Engineer: The target is a DUF4102 domain-containing protein from Xanthomonadales.

Target sequence: MPLTDTAARNAKPRAKPYKLTDGAGLYLEVMPTGARYWRMRYRHGGRDSRVAFGVYPEVTLAEARKRREEARAALREGQDPAAVKRARKTAARVSGADSFKAIADEWLAKQAASLAPVTYAKAQWMLGLVPGLHALPIAQIGPPDVLMALRPLEAAGTLETAHRVKQRIGKCSAMRSPPDVPRSTRRPPCAVRWPPSSLARMRP

Starting minibinder: PPVSPAEVARWYRTTRRRQRRREARAAAGRPRPDDEEEAEDDELPFQDLARRSGGGDPAYGKVAFTVRVLEYYLNQ

The two are predicted to dock like this:
Amino acid sequence: MPLTDTAARNAKPRAKPYKLTDGAGLYLEVMPTGARYWRMRYRHGGRDSRVAFGVYPEVTLAEARKRREEARAALREGQDPAAVKRARKTAARVSGADSFKAIADEWLAKQAASLAPVTYAKAQWMLGLVPGLHALPIAQIGPPDVLMALRPLEAAGTLETAHRVKQRIGKCSAMRSPPDVPRSTRRPPCAVRWPPSSLARMRP
Amino acid sequence: PPVSPAEVARWYRTTRRRQRRREARAAAGRPRPDDEEEAEDDELPFQDLARRSGGGDPAYGKVAFTVRVLEYYLNQ
């Protein structure tokens, strides 16, 4: 039975992911988190495969059906829909579009009226820490791009954290009390909480 | 619904581990048949968290979520 917009909207999460089928391989996957993802199952080259069309409700049922028909057309031409999608993503990176940096500048400008100056400056500074994202077309940025842009920071922070943990054991740990000075905010640079995620702890 | 710090932390830890494992398998010449599907699967939670971070705007959401990931990483 075709999926209705009401059923998609009202789908409740369960302990495990489950599927609401629309037909011709298209389904909505409902995640335990409540997130709902459009996917299409298909066969190509003797293999079972799937392709993602996006996240409900940003991608509507009507749009998901349109993407299904495009994918089925690619299959009729002997093309793999997942491969076509990857090729289009690659081509878009070379054709140019609004870059991450351009969108970040616009976003910051819109935040300027509502953010405290310190918060605005911190956001701006943090965005400067990921130059590997700046030139990328925003529409094409995905998880690998974000994680790759963080790698230089992770590498530098791991080395810096190792040095700081050694120095802290020799100097600050002579007292070895928790940070005692009451504050509503984070502790200054001697605080243990500032290691990179890849090297998070002092030795006991 | 706003994106929680726990969701940011889970996304970073899980997605980073999966990507590094795929890269290690590829570097060792032992990619699994499902590696490309797994990479595409990672796109969906990212799109969801980004959109929620940007008040529904996917472009601003990617910027906002990147700031959230940086904030999480720097506060480890």
């Amino acid at each position: 039975m075709p999926l209705t917009d009401t059923a998609a909207r009202n789908a409740k999460p369960r302990a495990k992911p489950y599927k609401l089928t629309d037909g011709a391989g298209l389904y909505l996957e409902v995640m335990p988190t409540g997130a709902r993802y459009w996917r299409m199952r298909y066969r190509h080259g003797g293999r079972d495969s799937r392709v993602a069309f996006g996240v409900y409700p940003e991608v509507t049922l009507a749009e998901a059906r349109k993407r299904r028909e495009e994918a089925r057309a690619a299959l009729r031409e002997g093309q793999d829909p997942a491969a076509v999608k990857r090729a289009r993503k690659t081509a878009a990176r070379v054709s140019g579009a609004d870059s991450f940096k351009a969108i970040a500048d616009e976003w910051l400008a819109k935040q300027a009226a509502s953010l405290a100056p310190v918060t605005y400056a911190k956001a701006q500074w943090m965005l400067g820490l990921v130059p590997g994202l700046h030139a990328l077309p925003i529409a094409q940025i995905g998880p690998p791009d974000v994680l790759m842009a963080l790698r230089p920071l992770e590498a530098a922070g791991t080395l810096e954290t190792a040095h700081r943990v050694k120095q802290r054991i020799g100097k600050c740990s002579a007292m070895r009390s928790p940070p005692d000075v009451p504050r509503s905010t984070r502790r200054p640079p001697c605080a243990v909480r500032w290691p990179p995620s890849s090297l998070a702890r002092m030795r006991p | 619904p706003p994106v929680s710090p726990a969701e940011v932390a889970r996304w970073y830890r899980t997605t980073r581990r999966r990507q590094r494992r795929r890269e290690a398998r590829a570097a060792a010449g032992r990619p699994r048949p499902d590696d490309e599907e797994e990479a595409e699967d990672d796109e969906l939670p990212f799109q969801d968290l980004a959109r929620r971070s940007g008040g529904g705007d996917p472009a601003y959401g990617k910027v906002a979520f990147t700031v959230r990931v940086l904030e999480y990483y720097l506060n480890q």

Analyst: All structures and binding outcomes here are computed predictions, not measurements.

Engineer: Do the binder swaps Glu23Gln, Glu40Asp and Pro45Ala strengthen binding over our first reference, the starting design?

Analyst: No, predicted binding matches it. In helix 1, Gln23 trades a salt bridge to target Arg151 for a hydrogen bond. In helix 2, Asp40 keeps the bridge to target Lys85, while Ala45 only grazes target Tyr37. Preserved polar pairings may explain the tie.

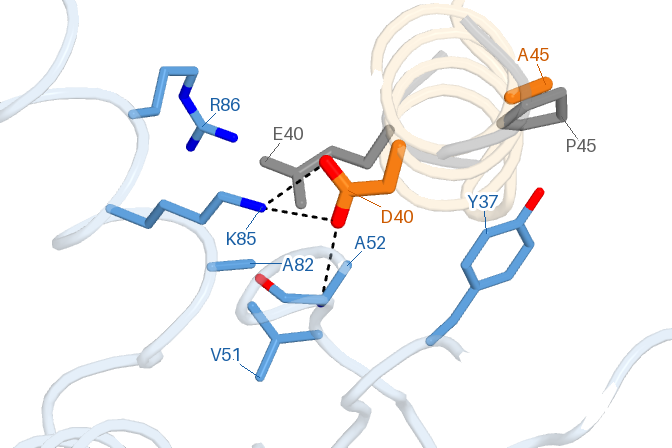
Glu40Asp and Pro45Ala near target Lys85 and Tyr37, with old side chains gray, new ones orange and target residues blue. Only one of the repeated predictions is pictured each time, with dashes for its possible hydrogen bonds; the discussion ignores those that don't recur across predictions.

Engineer: Which way does binding move with Gln19Val, Glu37Leu and Leu74Trp?

Analyst: It stays flat in the prediction. Val19 still meets target Pro144 and Leu147, and Leu37 loses a hydrogen bond to target Arg50. In helix 3, Trp74 covers the same target Trp125, Met126 and Leu129 as leucine, so its bulk finds no new partner.

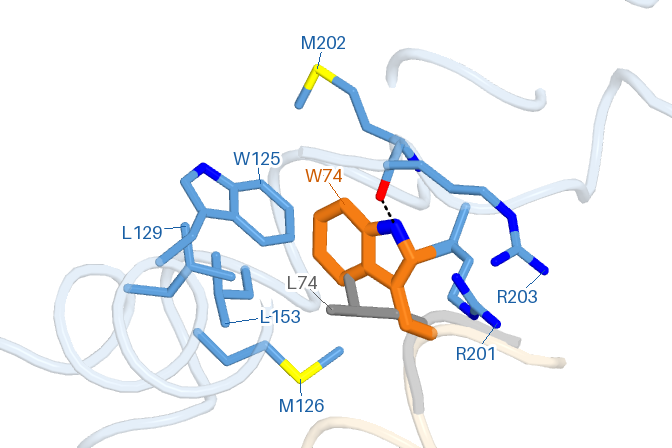
Leu74Trp beside target Trp125, Met126 and Leu129.

Engineer: What would you expect from Pro45Leu, Ala64Lys and Asn75Asp?

Analyst: Probably no change in binding. Leu45 hardly reaches target Tyr37, Lys64 lies against target Trp107 as alanine did, and binder position 75 has no lasting contact either way.

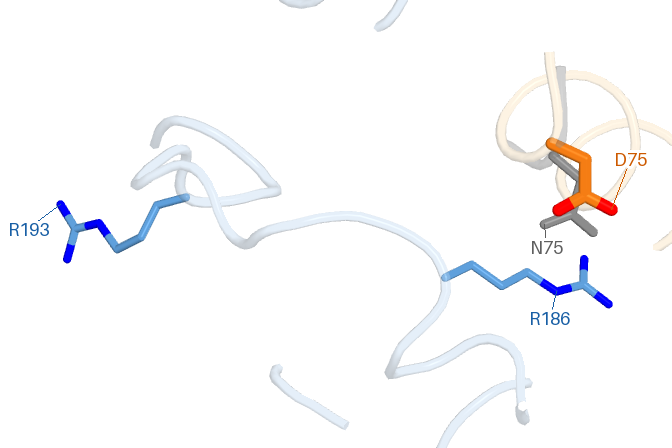
Asn75Asp with target Arg186 and Arg193.

Engineer: Should Pro33Glu, Asp48Glu and Thr66Ile be avoided?

Analyst: No, they boost predicted binding, and this mutant becomes the reference. Loop residue Glu33 forms a salt bridge with target Arg47, which proline only brushed. Glu48 moves from target Val55 to Ala35. In helix 3, Ile66 extends beyond target Phe100 to Leu133 and Val146. Charge pairing and hydrophobic filling are both plausible contributors.

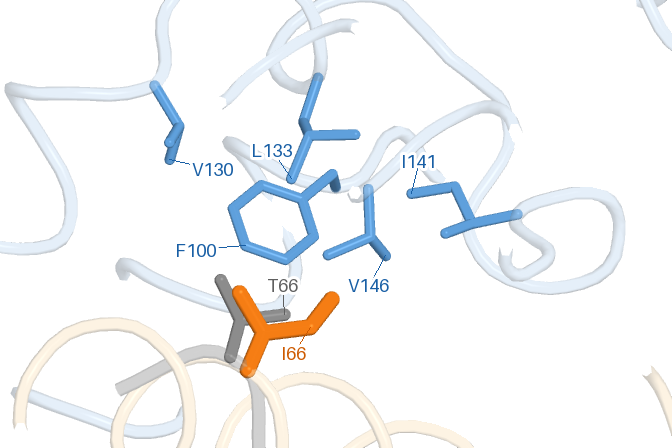
Thr66Ile among target Phe100, Leu133 and Val146.

Engineer: Is the Glu43Tyr, Leu44Thr, Phe46Ile mutant a poorer binder than the reference?

Analyst: No, it is predicted to be equivalent, though the binder shifts. These helix 2 swaps give up the bridge to target Lys89, packing around target Tyr37, and much of the hold on target Ile141 to Val146. New contacts elsewhere may compensate.

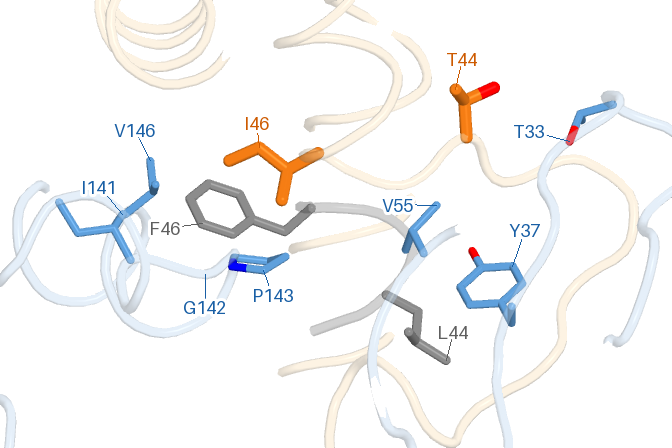
Phe46Ile and Leu44Thr near target Tyr37, Pro143 and Val146.

Engineer: Are Tyr12Met, Glu23Met and Glu36Pro predicted to be an improvement?

Analyst: No, roughly equal. In helix 1, Met12 keeps target Leu150 but loses Leu147 and the hydrogen bond to Glu154. Met23 and Pro36 drop salt bridges to target Arg151 and Arg86, which suggests neither is essential.

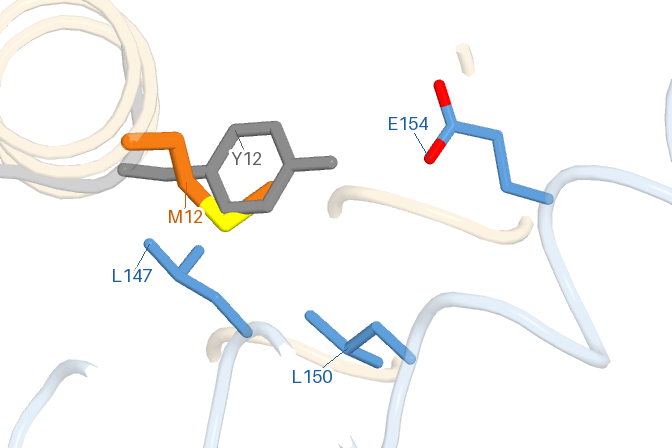
Tyr12Met beside target Leu147, Leu150 and Glu154.

Engineer: Do Phe46Trp, Leu70Val and Tyr73Met give stronger binding?

Analyst: No, predicted binding weakens. Trp46 keeps its packing and hydrogen-bonds to the backbone of target Ile141, while binder Lys62 loses its own bond there. In helix 3, the shorter Val70 exchanges target Val130 for Leu129, and Met73 loses backbone hydrogen bonds to target Leu153 and Glu154. No single swap can be blamed.

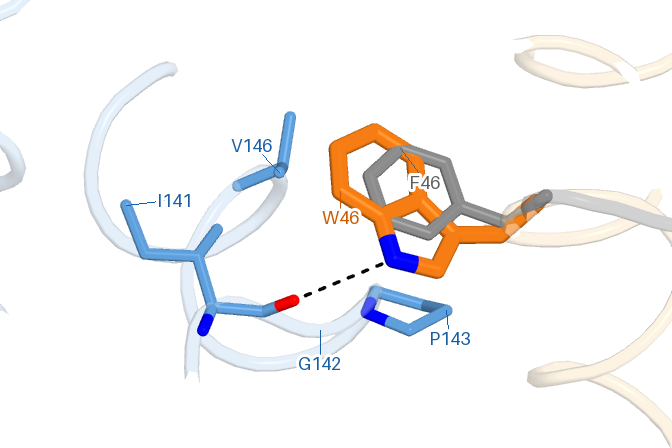
Phe46Trp against target Ile141, Gly142, Pro143 and Val146.

Engineer: Where does binding go with Arg20Phe, Glu40Arg and Ile66Arg?

Analyst: Sharply downward in the prediction, and the binder shifts. Phe20 loses helix 1's bridge from that position to target Glu154. Arg40 replaces bridges to target Lys85 and Arg86 with a like charge near Arg86. Arg66 puts a charge among target Phe100, Val130, Leu133 and Val146. Repulsion and a buried charge are both likely costs.

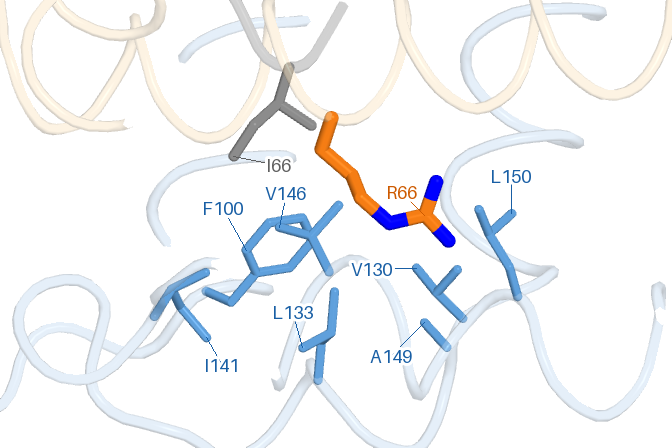
Ile66Arg among target Phe100, Val130, Leu133 and Val146.

Engineer: What should Glu33Phe, Val69Ile and Glu71Ile do to binding?

Analyst: Probably nothing. Phe33 rests on target Arg47 without the salt bridge, hinting that this bridge was not the main source of the earlier gain. In helix 3, Ile69 only skims the target, and Ile71 meets target Met126 as glutamate did.

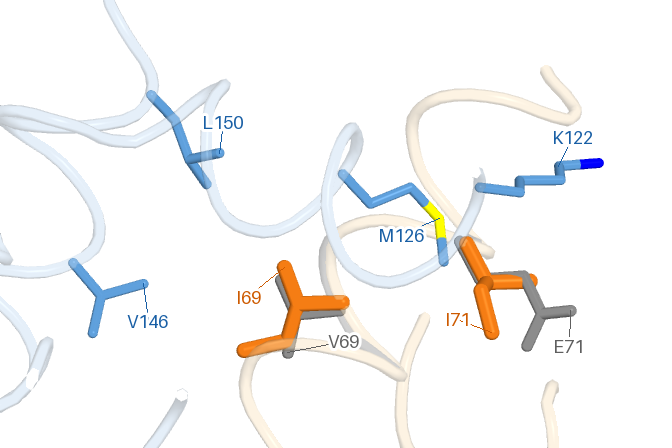
Glu71Ile and Val69Ile near target Met126, Val146 and Leu150.

Engineer: Should we steer clear of Arg13Glu, Gln47Leu and Val67Phe?

Analyst: No, predicted binding improves, and all three carry into the new reference. In helix 3, Phe67 keeps valine's target partners, Trp107 and Leu127, and adds Leu108, Ala123 and Trp194. Leu47 in helix 2 stays on target Val55, and Glu13 makes no steady contact. The ring filling a hydrophobic hollow is the likeliest cause, though it is not tested alone.

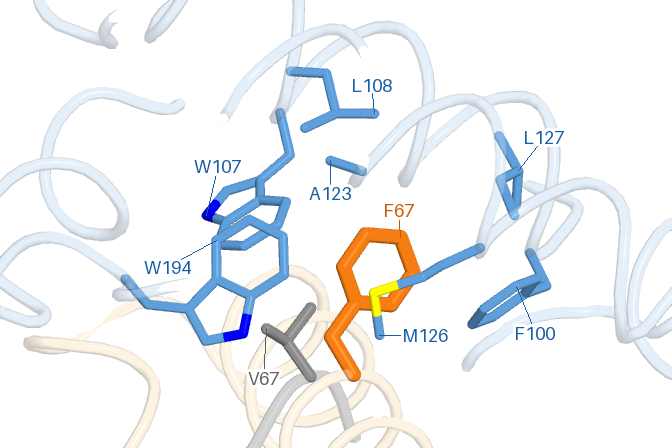
Val67Phe among target Trp107, Leu108, Ala123, Leu127 and Trp194.

Engineer: Does the Asp57Asn, Arg68Tyr, Glu71Asp mutant bind more poorly?

Analyst: No, equally well in the model. Loop residue Asn57 loses a salt bridge to target Arg203, while Asp71 leaves target Val192 and gains one with Lys122, perhaps an even trade. Tyr68 lies on target Trp194 as arginine did.

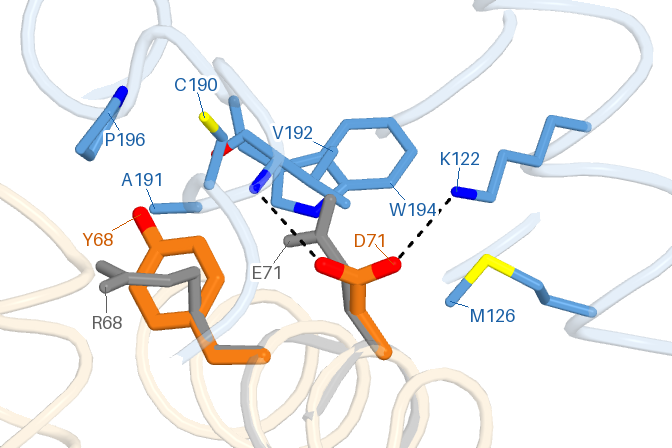
Glu71Asp and Arg68Tyr near target Lys122, Val192 and Trp194.

Engineer: Would Glu36Met, Glu37Leu and Asp42Ile improve on the reference?

Analyst: No, they are predicted to be about level. In helix 2, Met36 and Leu37 give up polar bonds but still lean on target Arg86 and Arg50, and Ile42 settles against target Pro143. Packing apparently can stand in for charge here.

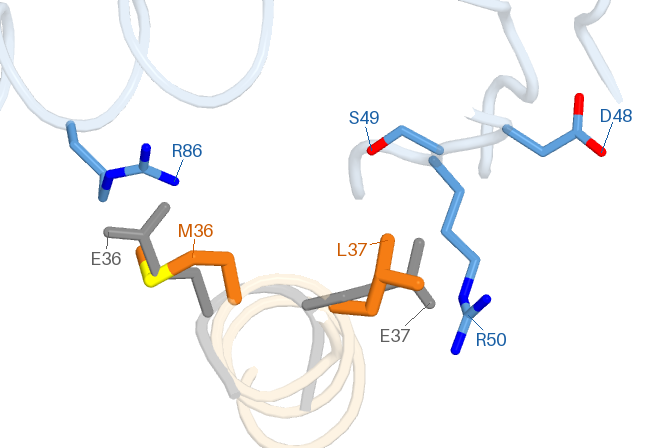
Glu37Leu and Glu36Met beside target Ser49, Arg50 and Arg86.

Engineer: Do Tyr12Lys, Glu40Val and Leu47Tyr strengthen binding?

Analyst: No, predicted binding falls steeply and the binder repositions. Lys12 trades packing on target Leu147 and Leu150 for a bridge to Glu154. Val40 loses the bridge to target Lys85, and Tyr47 leaves target Val55 for Pro143. Disrupting both helices together may be what unseats it.

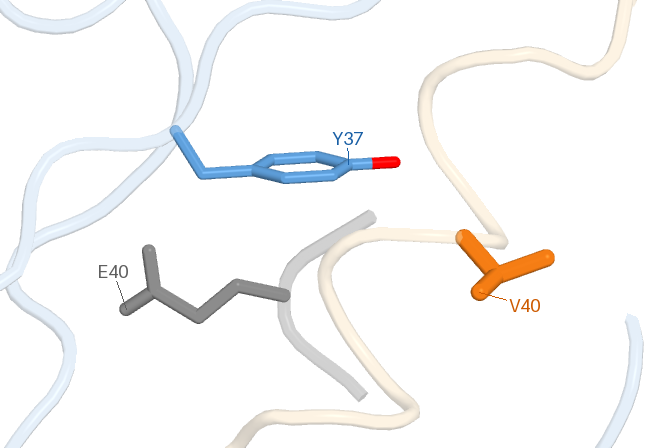
Glu40Val near target Tyr37, with the old binder laid onto the new pose.

Engineer: Which direction does binding take with Glu23Ser, Glu40Trp and Glu48Thr?

Analyst: Neither; the prediction is flat. Ser23 lets go of target Arg151, and Thr48 of target Ala35. Trp40 loses the bridge to target Lys85 but spreads over Lys89, Gly142 and Pro144. That packing may replace the charge pair in a way valine cannot.

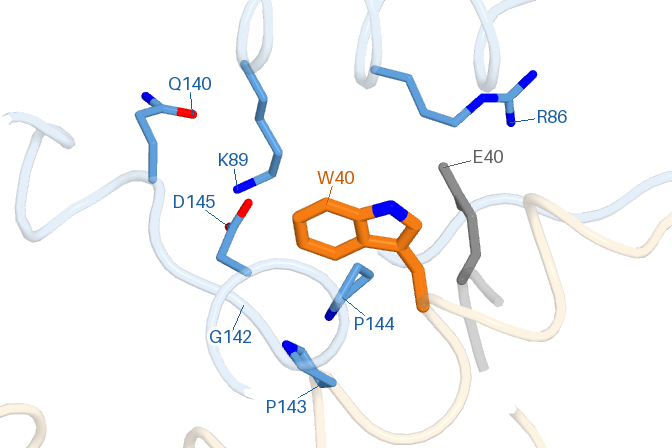
Glu40Trp beside target Lys89, Gly142 and Pro144.

Engineer: What do you expect of Trp11Phe, Pro45Ala and Tyr73Pro?

Analyst: Probably stronger binding, so this mutant becomes the reference. Phe11 in helix 1 keeps target Pro143, and Ala45 remains marginal. Pro73 gives up hydrogen bonds to target Leu153 and Glu154 and sits on Leu150. Elsewhere, binder Thr15 gains target Pro143 and Leu147, and binder Glu37 bridges to target Arg50. The swapped residues' own contacts do not explain the gain.

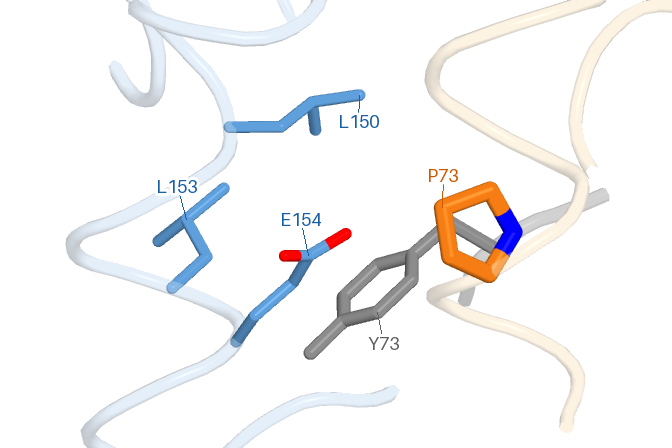
Tyr73Pro near target Leu150, Leu153 and Glu154.

Engineer: Are Phe11Met, Arg16Phe and Ile66Val best avoided?

Analyst: Not necessarily; together they are predicted to be neutral. Met11 loses target Pro143, and Val66 loses target Val146. In helix 1, Phe16 surrenders the bridge to target Glu154 but covers Pro143, Val146, Leu147 and Leu150, possibly making up for both.

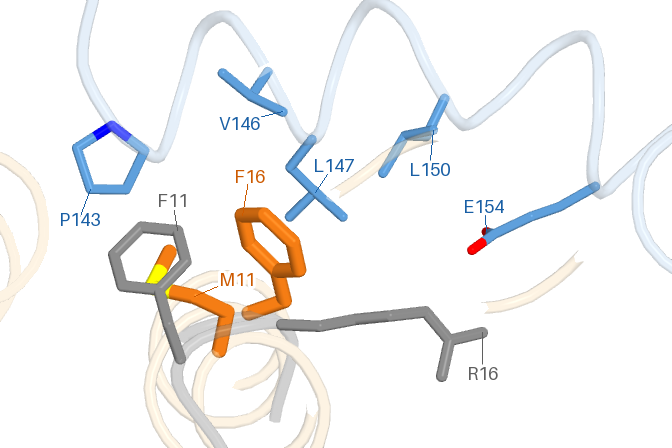
Arg16Phe and Phe11Met near target Pro143, Val146, Leu147 and Glu154.

Engineer: Is the Arg16Phe, Leu47Arg, Ser53Met mutant a poorer binder?

Analyst: Yes, it is predicted to be poorer. Phe16 makes the same trade as before, and Met53 in helix 2 has no stable contact. Arg47 nearly loses the target Val55 contact that leucine held. That makes it a suspect, though Phe16 also has different binder neighbors this time.

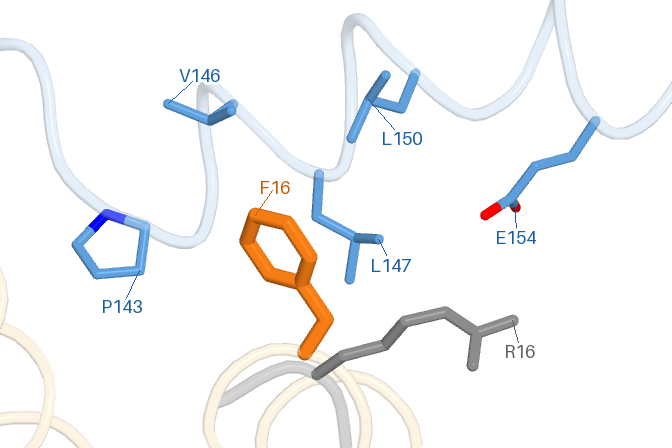
Arg16Phe near target Pro143, Val146, Leu147, Leu150 and Glu154.

Engineer: Which design comes out best overall?

Analyst: The one carrying Trp11Phe, Arg13Glu, Pro33Glu, Pro45Ala, Gln47Leu, Asp48Glu, Thr66Ile, Val67Phe and Tyr73Pro. It is predicted to bind far better than the start, with a confidently modelled interface.

Final sequence: PPVSPAEVARFYETTRRRQRRREARAAAGRPREDDEEEAEDDELAFLELARRSGGGDPAYGKVAFIFRVLEYPLNQ

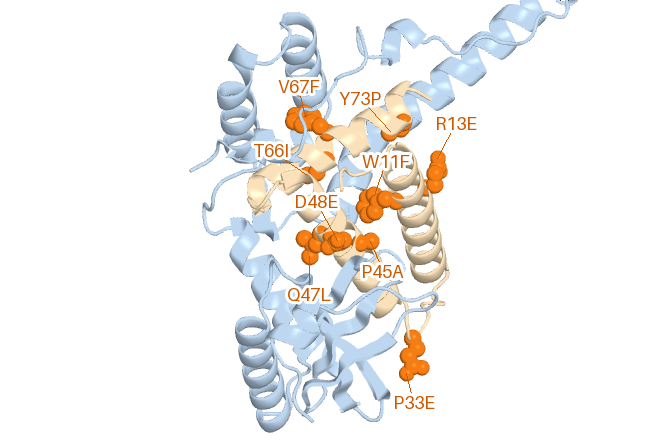
The whole final complex, with the target pale blue, the binder pale orange and side chains that differ from the start as orange spheres.

Engineer: What does this target want from a binder?

Analyst: The predictions favor a hydrophobic face on helix 3: binder Val63, Ile66 and aromatic Phe67 against target Phe100, Trp107, Leu127 and Val146, extended by binder Leu70 and Leu74. On helix 2, they favor binder Phe46 by target Pro143, Leu47 on target Val55, and acidic side chains facing target Arg39, Arg50, Lys85 and Lys89. Helix 1 covers target Leu147 and pairs its arginines with target Glu154.

Individual salt bridges often look replaceable. The swaps to be wary of are arginine at binder positions 40, 47 or 66, the Tyr12Lys, Glu40Val, Leu47Tyr combination, and the Phe46Trp, Leu70Val, Tyr73Met combination. Each appears only in grouped swaps, so individual blame remains an inference.